Side-chain changes in a nanobody modelled against a glycoside hydrolase family 5 protein

The target was a glycoside hydrolase family 5 domain-containing protein from Agaricomycetes incertae sedis.

Target sequence: MDTHIYQMFSQSEVAYSDSQHIAAACAYSSTLSGFDLWLIVGEWTPAATDCAPYLNGRGIGSRYDGTYSGSTYVGSCTGLTGSASTFSDEYKTFLRQYWEAQAITFSSAAQGWLQWTWKTESADEWSYQAGLANGWIPQDPTDYLYPDICS

Starting nanobody, numbered sequentially rather than by an antibody scheme: QVQLQESGGGLVQAGESLRLSCAASGGVSSLFSLGWFRQAPGKEREFVASIDIPVDFEYAMDFVKGRFTISRDNSKNTLYLQMNSLKPEDTAVYYCAADFLGFFSGYRDGYNYWGQGTQVTVSS

The predicted pose of the binder on its target:
């Protein structure tokens, strides 16, 4: 059995605060652990917005910045997608916390996880490789800075 | 599976208020969101407001912000929409909908479960 967990494909989810994204990640534990069959989380991401170019399709904007049809502006995508060199230290700290909340939850309540994706053309927040290089993904995926983040 | 039943629609004058109710029954631990949608004659259905249950997060679209308030009675599994300062353009069938985590497709399938709708008519 396989499930995919993302938090940016509805108007309400893109409007979550950083702490709400983290809380939502932790809240999946009861849903995932109640399942009797072998279950993995086969897609998930530390990205919290749909800002990444082409994520919603070629020529289609984001819910986060209100350029997706029928969406409402939440905030500017500047500094939330693209090169990690443009990400603030506060944003990178959130990415690490959100990554750890998901990894902790999916490791303990499911039988494994596969993060989407290893590398990207232009959206470092989606890139495992960029996360390792920039510190929002730990080199050892079980070596947490925030081991009690879902407690 | 989740079953949804709306009530509280009717005919009102512009500027008046209505309160819609949605009774949810059945349901499973995978329920992620309860929401209100509306559809005016000849128009596409549009999202109005929701509550995301794991984080107790209430969200409403800008076109109803300040006028409509979404709420939930957790003990009764009842979703409410308090609609104040109603305008003729709020005239529509209002639907309650549920969104749950899909385990077979590997993704949430969006709002898959729908009530039958309740008519709201606002006269000028």
């Amino acid at each position: 059995m396989d499930t995919h967990i993302y938090q940016m494909f509805s108007q309400s989810e893109v409007a979550y605060s950083d702490s709400q994204h983290i809380a939502a990640a932790c809240a999946y534990s009861s849903t995932l652990s109640g399942f009797d069959l072998w279950l993995i989380v086969g897609e998930w991401t530390p990205a919290a917005t749909d800002c990444a170019p082409y994520l919603n399709g070629r020529g289609i904007g984001s819910r986060y910045d209100g350029t997706y049809s029928g969406s409402t502006y939440v905030g500017s995508c500047t500094g939330l997608t693209g090169s990690a060199s443009t990400f603030s230290d506060e944003y990178k700290t959130f990415l690490r916390q959100y990554w750890e909340a998901q990894a902790i939850t999916f490791s303990s309540a499911a039988q494994g996880w596969l993060q989407w994706t290893w590398k990207t053309e232009s959206a470092d927040e989606w890139s495992y490789q960029a996360g390792l290089a920039n510190g929002w993904i730990p080199q050892d995926p079980t070596d947490y800075l925030y081991p009690d983040i879902c407690s | 599976q989740v079953q949804l039943q709306e009530s509280g629609g009717g005919l009102v004058q512009a500027g008046e208020s209505l309160r819609l109710s949605c009774a949810a029954s059945g349901g499973v631990s995978s329920l992620f969101s309860l929401g209100w949608f509306r559809q005016a004659p000849g128009k596409e259905r549009e999202f109005v407001a929701s509550i995301d249950i794991p984080v107790d997060f209430e969200y409403a679209m800008d076109f109803v912000k300040g006028r409509f308030t979404i709420s939930r009675d957790n003990s009764k599994n009842t979703l409410y929409l308090q609609m104040n300062s109603l305008k003729p353009e709020d005239t529509a069938v209002y639907y309650c909908a549920a969104d749950f985590l899909g385990f077979f497709s590997g993704y949430r399938d969006g709002y898959n479960y729908w009530g039958q709708g309740t008519q709201v008519t606002v006269s000028s």

All structures and binding effects described here are model predictions, and experiments might show something different.

Round 1. With the starting design as the reference, the mutations F57H and G106T were made together. Phe57, in CDR2, had packed against the target's Ser12, Ala15, Tyr16 and Gln20, while Gly106, in CDR3, only grazed target Thr3 and His4. The variant ranked lower. His57 stayed against Tyr16 and formed a hydrogen bond to Gln20 but lost the rest of the packing, Thr106 made no stable contact, and the binder's Pro54 settled against target Ala27. The smaller, more polar ring may have covered this helical patch less well, although the two effects could not be separated.

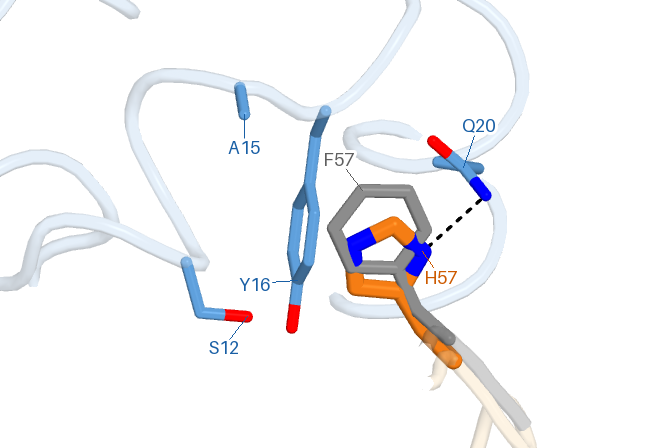
F57H beside target Ser12, Ala15, Tyr16 and Gln20, with the old side chain in gray, the new one in orange and the target's residues in blue. In every panel, a dashed line is a polar contact in that particular model; the text follows the consensus of the predictions, so the two can differ.

Round 2. G102N and G106A replaced two CDR3 glycines. Gly102 had formed a backbone hydrogen bond to target Thr3, and Gly106 lay at the edge of target Thr3 and His4. The design scored about level with the reference and was not kept. Asn102 preserved the hydrogen bond, and Ala106 merely brushed His4. A bond made through the main chain needs no particular side chain, which probably explained the tolerance at position 102.

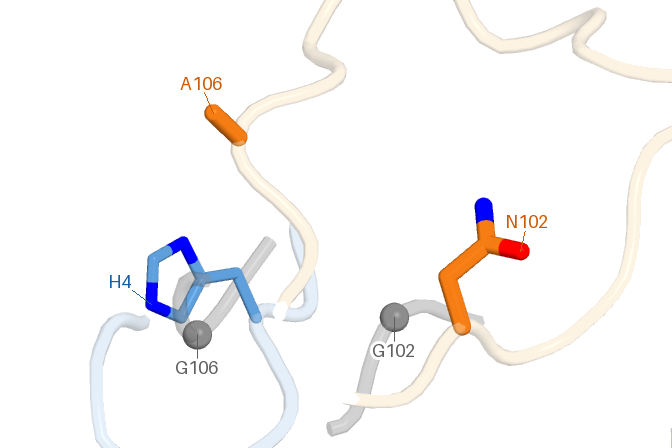
G106A and G102N near target His4, with the old binder laid onto the new pose.

Round 3. G102T was tested alone, at the glycine whose backbone bonded to target Thr3. The ranking was essentially unchanged, and the starting design remained the reference. Thr102 made the same bond and added no contact, suggesting that there was room for a β-branched side chain but little for it to grip.

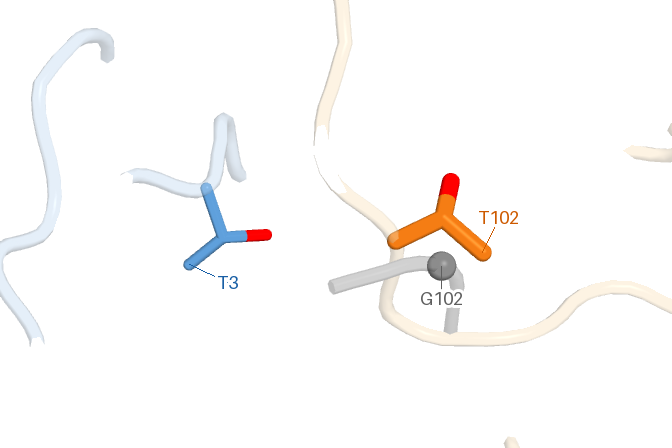
G102T shown with target Thr3.

Round 4. P54L altered a CDR2 proline that made only marginal contact with target Ala27. The variant was neither superior nor inferior by the score, and it was set aside. Leu54 did reach further, packing against Ala27 and Tyr28 on a target helix. This nonpolar surface appeared to suit leucine, but the contacts did not explain why the extra packing brought no gain.

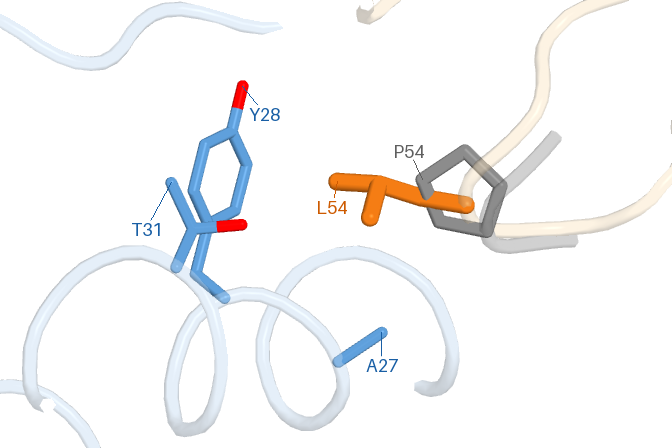
P54L beside target Ala27, Tyr28 and Thr31.

Round 5. V55W and R108W introduced two tryptophans. Val55, in CDR2, had rested on the target's Tyr16, Ala23 and Ala24, and Arg108, in CDR3, had formed a salt bridge with target Glu13. The result was a far poorer predicted binder. The complex could no longer be modelled with confidence, so no new contacts could be assigned. An indole ring may have been too bulky for the space that valine filled, or the salt bridge may have been missed; either mutation could have been responsible.

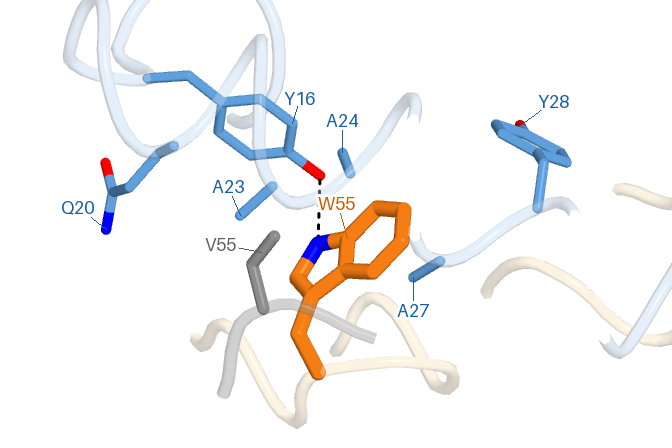
V55W shown with target Tyr16, Gln20, Ala23, Ala24, Ala27 and Tyr28.

Round 6. F103L and G110P both fell in CDR3. Phe103 had packed against target Phe35 and Leu39, whereas Gly110 had no consistent partner. This design scored above the reference and replaced it. Leu103 only skimmed target Asp2 and Thr3, but Pro110 packed against target Phe9. Elsewhere, the binder's Pro54 gained packing on target Ala27, and its framework residue Met61 on target Ser71. Proline restricts the backbone and sits well against aromatic rings, so it may have steadied the loop, while the smaller residue at 103 may have let the nanobody settle differently. Neither mutation was tested alone.

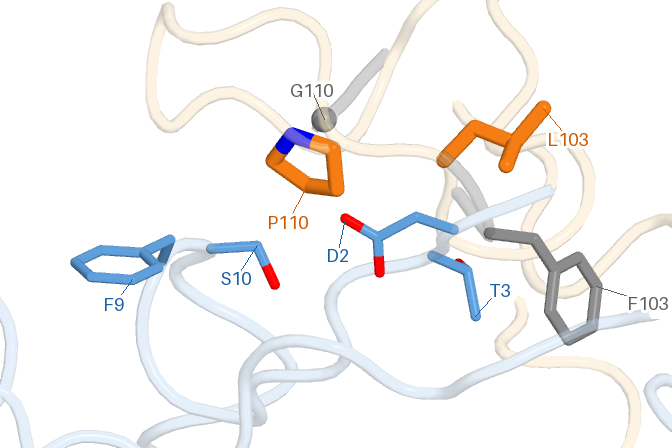
F103L and G110P near target Asp2, Thr3, Phe9 and Ser10, with the old binder laid onto the new pose.

Round 7. P54L and G102T were combined on the new reference, in which Pro54 lay against target Ala27 and the Gly102 backbone bonded to target Thr3. The pair was superior by the score and was carried forward. Leu54 covered both Ala27 and Tyr28, Thr102 kept the backbone bond, and the binder's Phe32 gained a contact with target Thr31. Each mutation had been neutral in the starting design, so the benefit presumably depended on their combination or on the CDR3 changes already adopted.

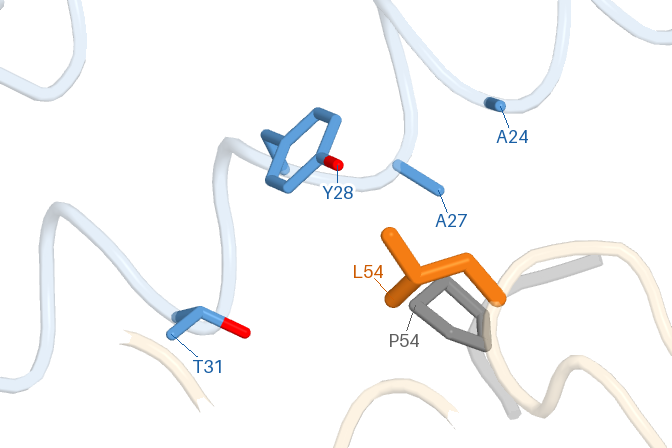
P54L shown with target Ala24, Ala27, Tyr28 and Thr31.

Round 8. S30R lengthened a CDR1 residue that had lightly touched target Thr31 and Phe35. The variant ranked about equally with the reference, which was retained. Arg30 packed against Phe35, as arginine can against an aromatic ring. The cost of ordering a long, charged side chain may have offset that contact.

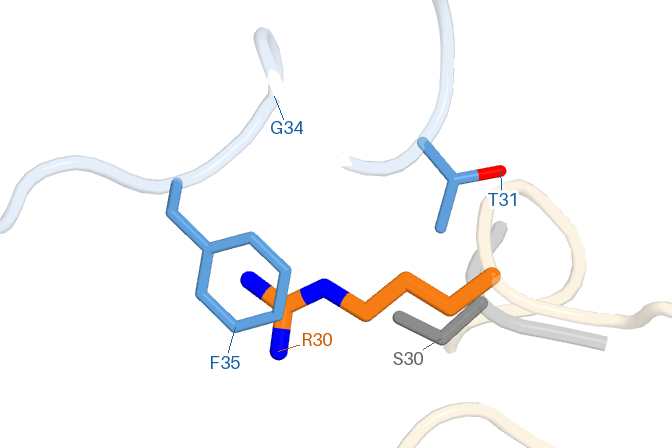
S30R beside target Thr31, Gly34 and Phe35.

Round 9. Y107P replaced a CDR3 tyrosine that, in the reference, packed against target Phe9. The score barely moved, and the mutation was not adopted. Pro107 had no lasting contact with the target. The tyrosine's packing therefore seemed dispensable, perhaps because the binder's Pro110 had already provided a partner for Phe9.

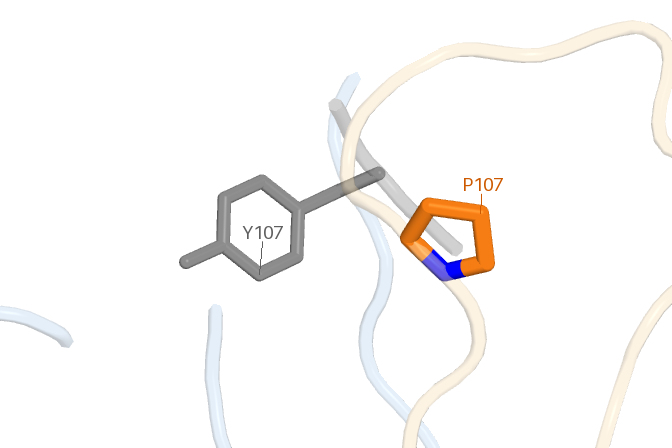
Y107P, with the old binder laid onto the new pose and no target residue close enough to be drawn.

Round 10. L101N placed an amide at a CDR3 position where leucine had packed against the target's Thr3, Thr31 and Phe35. The design scored far below the reference. Asn101 retained only a glancing contact with Phe35, and the neighbouring Thr102 lost its backbone bond to Thr3. The binder's Leu103 now packed on Thr3, and its Asp99 no longer lay near the like-charged target Glu13, but these shifts evidently did not compensate. Leu101 probably acted as a hydrophobic anchor that also held the adjacent backbone in position, a role that a polar residue of similar size could not fill.

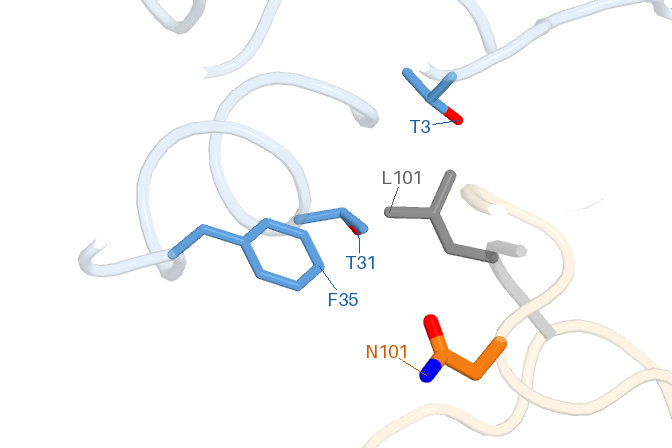
L101N shown with target Thr3, Thr31 and Phe35.

Round 11. L54M was paired with S105R. Leu54 had packed against target Ala27 and Tyr28, and Ser105, in CDR3, had been in faint contact with target His4. The variant was inferior by the score and was discarded. Met54 met the same residues as leucine, while Arg105 only brushed target His4 and Tyr28. The contacts offered no clear explanation, though both replacements were more flexible and gained no firm interaction in return.

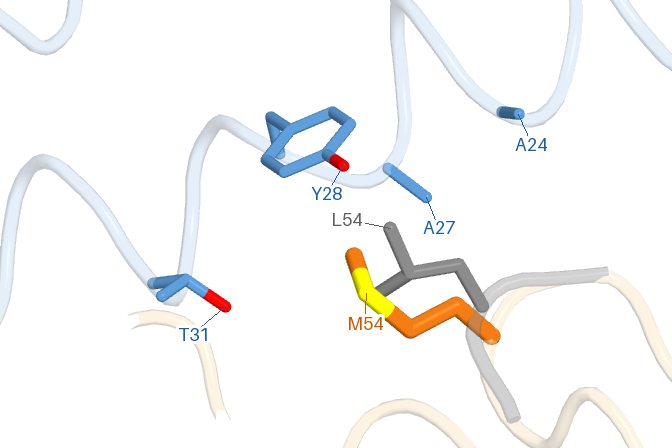
L54M beside target Ala24, Ala27, Tyr28 and Thr31.

Round 12. F57P exchanged the CDR2 phenylalanine that spanned target Ser12, Ala15, Tyr16 and Gln20 for proline. The design ranked far lower than the reference, and no reliable binding geometry emerged. Proline removed the broad aromatic surface and may also have distorted the loop. Taken with the histidine variant in round 1, this suggested that the patch favored a large, nonpolar ring.

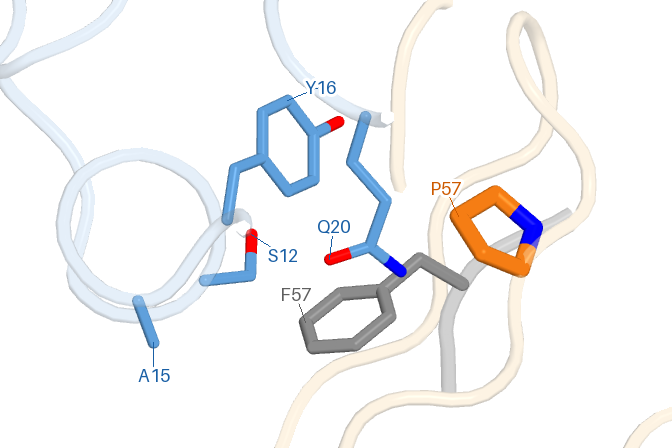
F57P shown with target Ser12, Ala15, Tyr16 and Gln20.

Round 13. F32I changed a CDR1 residue that had packed against target Tyr28 and Thr31. The variant was a better predicted binder and became the reference. Ile32 packed on Tyr28 alone, but other binder residues gained contacts: Ser30 with target Phe35, Leu54 with target Ala24, and Leu101 with target Ile5. Since the gains involved every CDR, the smaller side chain probably allowed the whole binding face to sit more closely.

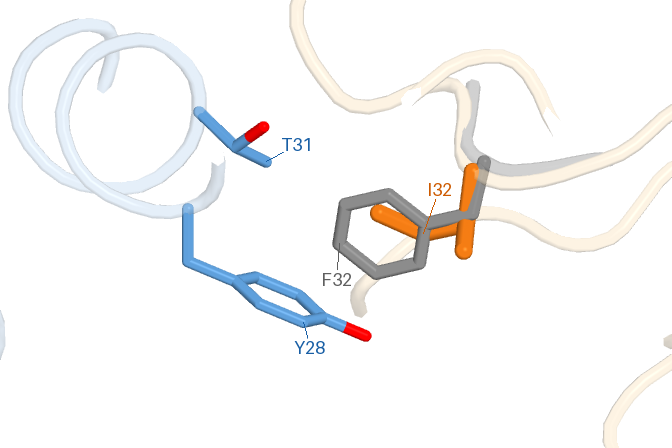
F32I beside target Tyr28 and Thr31.

Round 14. L54V and T102V were applied together. Leu54 by then packed against target Ala24, Ala27 and Tyr28, and Thr102 supplied the backbone bond to target Thr3. The design scored below the reference. Val102 kept that bond, but Val54 only grazed target Tyr16, Ala24 and Ala27, and the binder's Phe57 lost its packing on target Ala15. Valine's shorter reach at position 54 was the likelier cause, although it was not isolated.

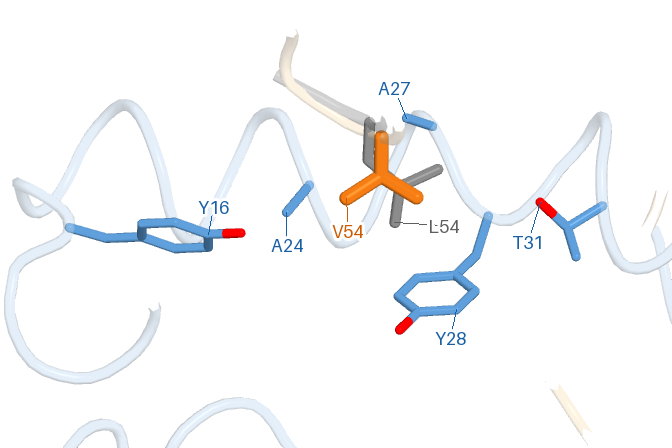
L54V shown with target Tyr16, Ala24, Ala27, Tyr28 and Thr31.

Round 15. L54V was next combined with S105T. In the reference, Leu54 lay across target Ala24, Ala27 and Tyr28, and Ser105 formed a backbone hydrogen bond with target His4. This variant was a poorer predicted binder and was dropped. Val54 again fell short of Tyr28, and Thr105 kept only slight contact with His4. The recurring loss of packing pointed to position 54, but the missing hydrogen bond could also have contributed.

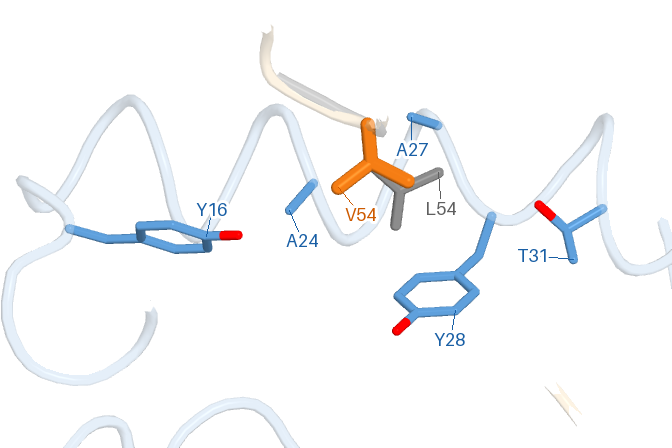
L54V beside target Tyr16, Ala24, Ala27, Tyr28 and Thr31.

Round 16. T102I and S105T changed the CDR3 residues that made backbone hydrogen bonds to target Thr3 and His4, respectively. The design was comparable to the reference by the score and did not replace it. Both bonds survived. With Leu54 present, threonine at 105 and a nonpolar residue at 102 were thus tolerated, which strengthened the inference that Val54 had caused the declines in the two preceding rounds.

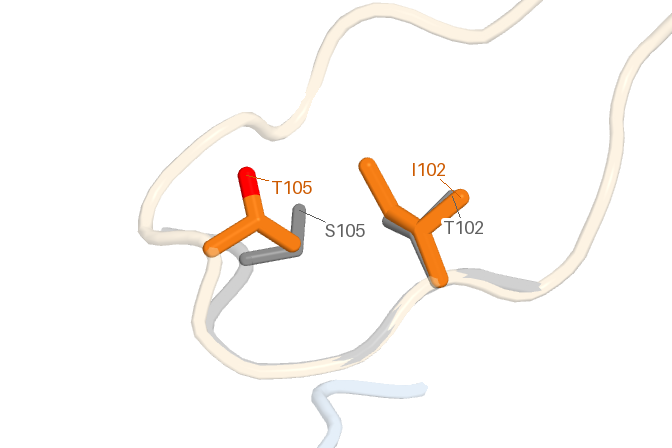
T102I and S105T, with no target residue close enough to be drawn.

The best design overall was that of round 13, which carried F32I, P54L, G102T, F103L and G110P. It ranked far higher than the starting nanobody, and its interface was predicted with confidence.

Final sequence: QVQLQESGGGLVQAGESLRLSCAASGGVSSLISLGWFRQAPGKEREFVASIDILVDFEYAMDFVKGRFTISRDNSKNTLYLQMNSLKPEDTAVYYCAADFLTLFSGYRDPYNYWGQGTQVTVSS

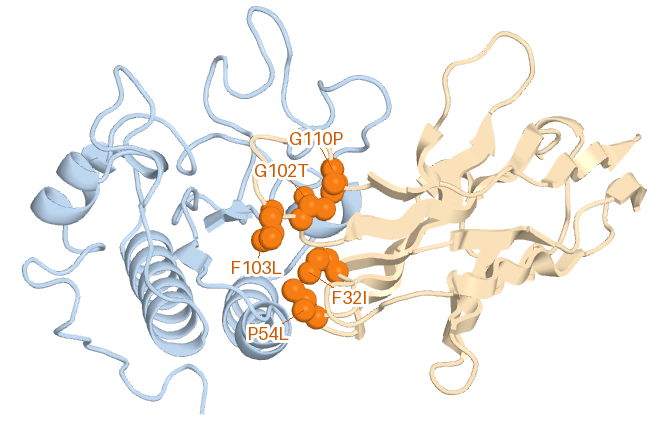
The whole final complex, with the target in pale blue, the binder in pale orange and the side chains that differ from the start as orange spheres.

The predictions favored well-fitted nonpolar side chains along the target's helices. In CDR2, this meant an aromatic Phe57 over target Ser12, Ala15, Tyr16 and Gln20, a compact Val55 against target Tyr16, Ala23 and Ala24, and Leu54, long enough to reach target Tyr28. In CDR1, isoleucine was preferred to phenylalanine at position 32. The binder's Asp52 hydrogen-bonded to target Ser12 and Tyr16, and its Phe47, Tyr59, Met61 and Asp62 extended the interface around target Gln11 and Thr72, although none of these was varied.

In CDR3, the predictions favored hydrophobic Leu101 against target Thr3, Ile5, Tyr28 and Thr31, followed by a backbone able to hydrogen-bond, through residues 102, 104 and 105, to the target strand from Asp2 to His4. Leu103, which ended up on target Phe35, and Pro110, on target Phe9, were favored as a pair. Binder positions 30, 102 and 107 tolerated the replacements tried alone, and extra contacts did not always raise the ranking. The clearest changes to avoid were a polar residue at 101 and proline at 57. On the less direct evidence of paired mutations, the predictions also argued against valine at 54, histidine at 57, methionine at 54 with arginine at 105, and tryptophans at both 55 and 108.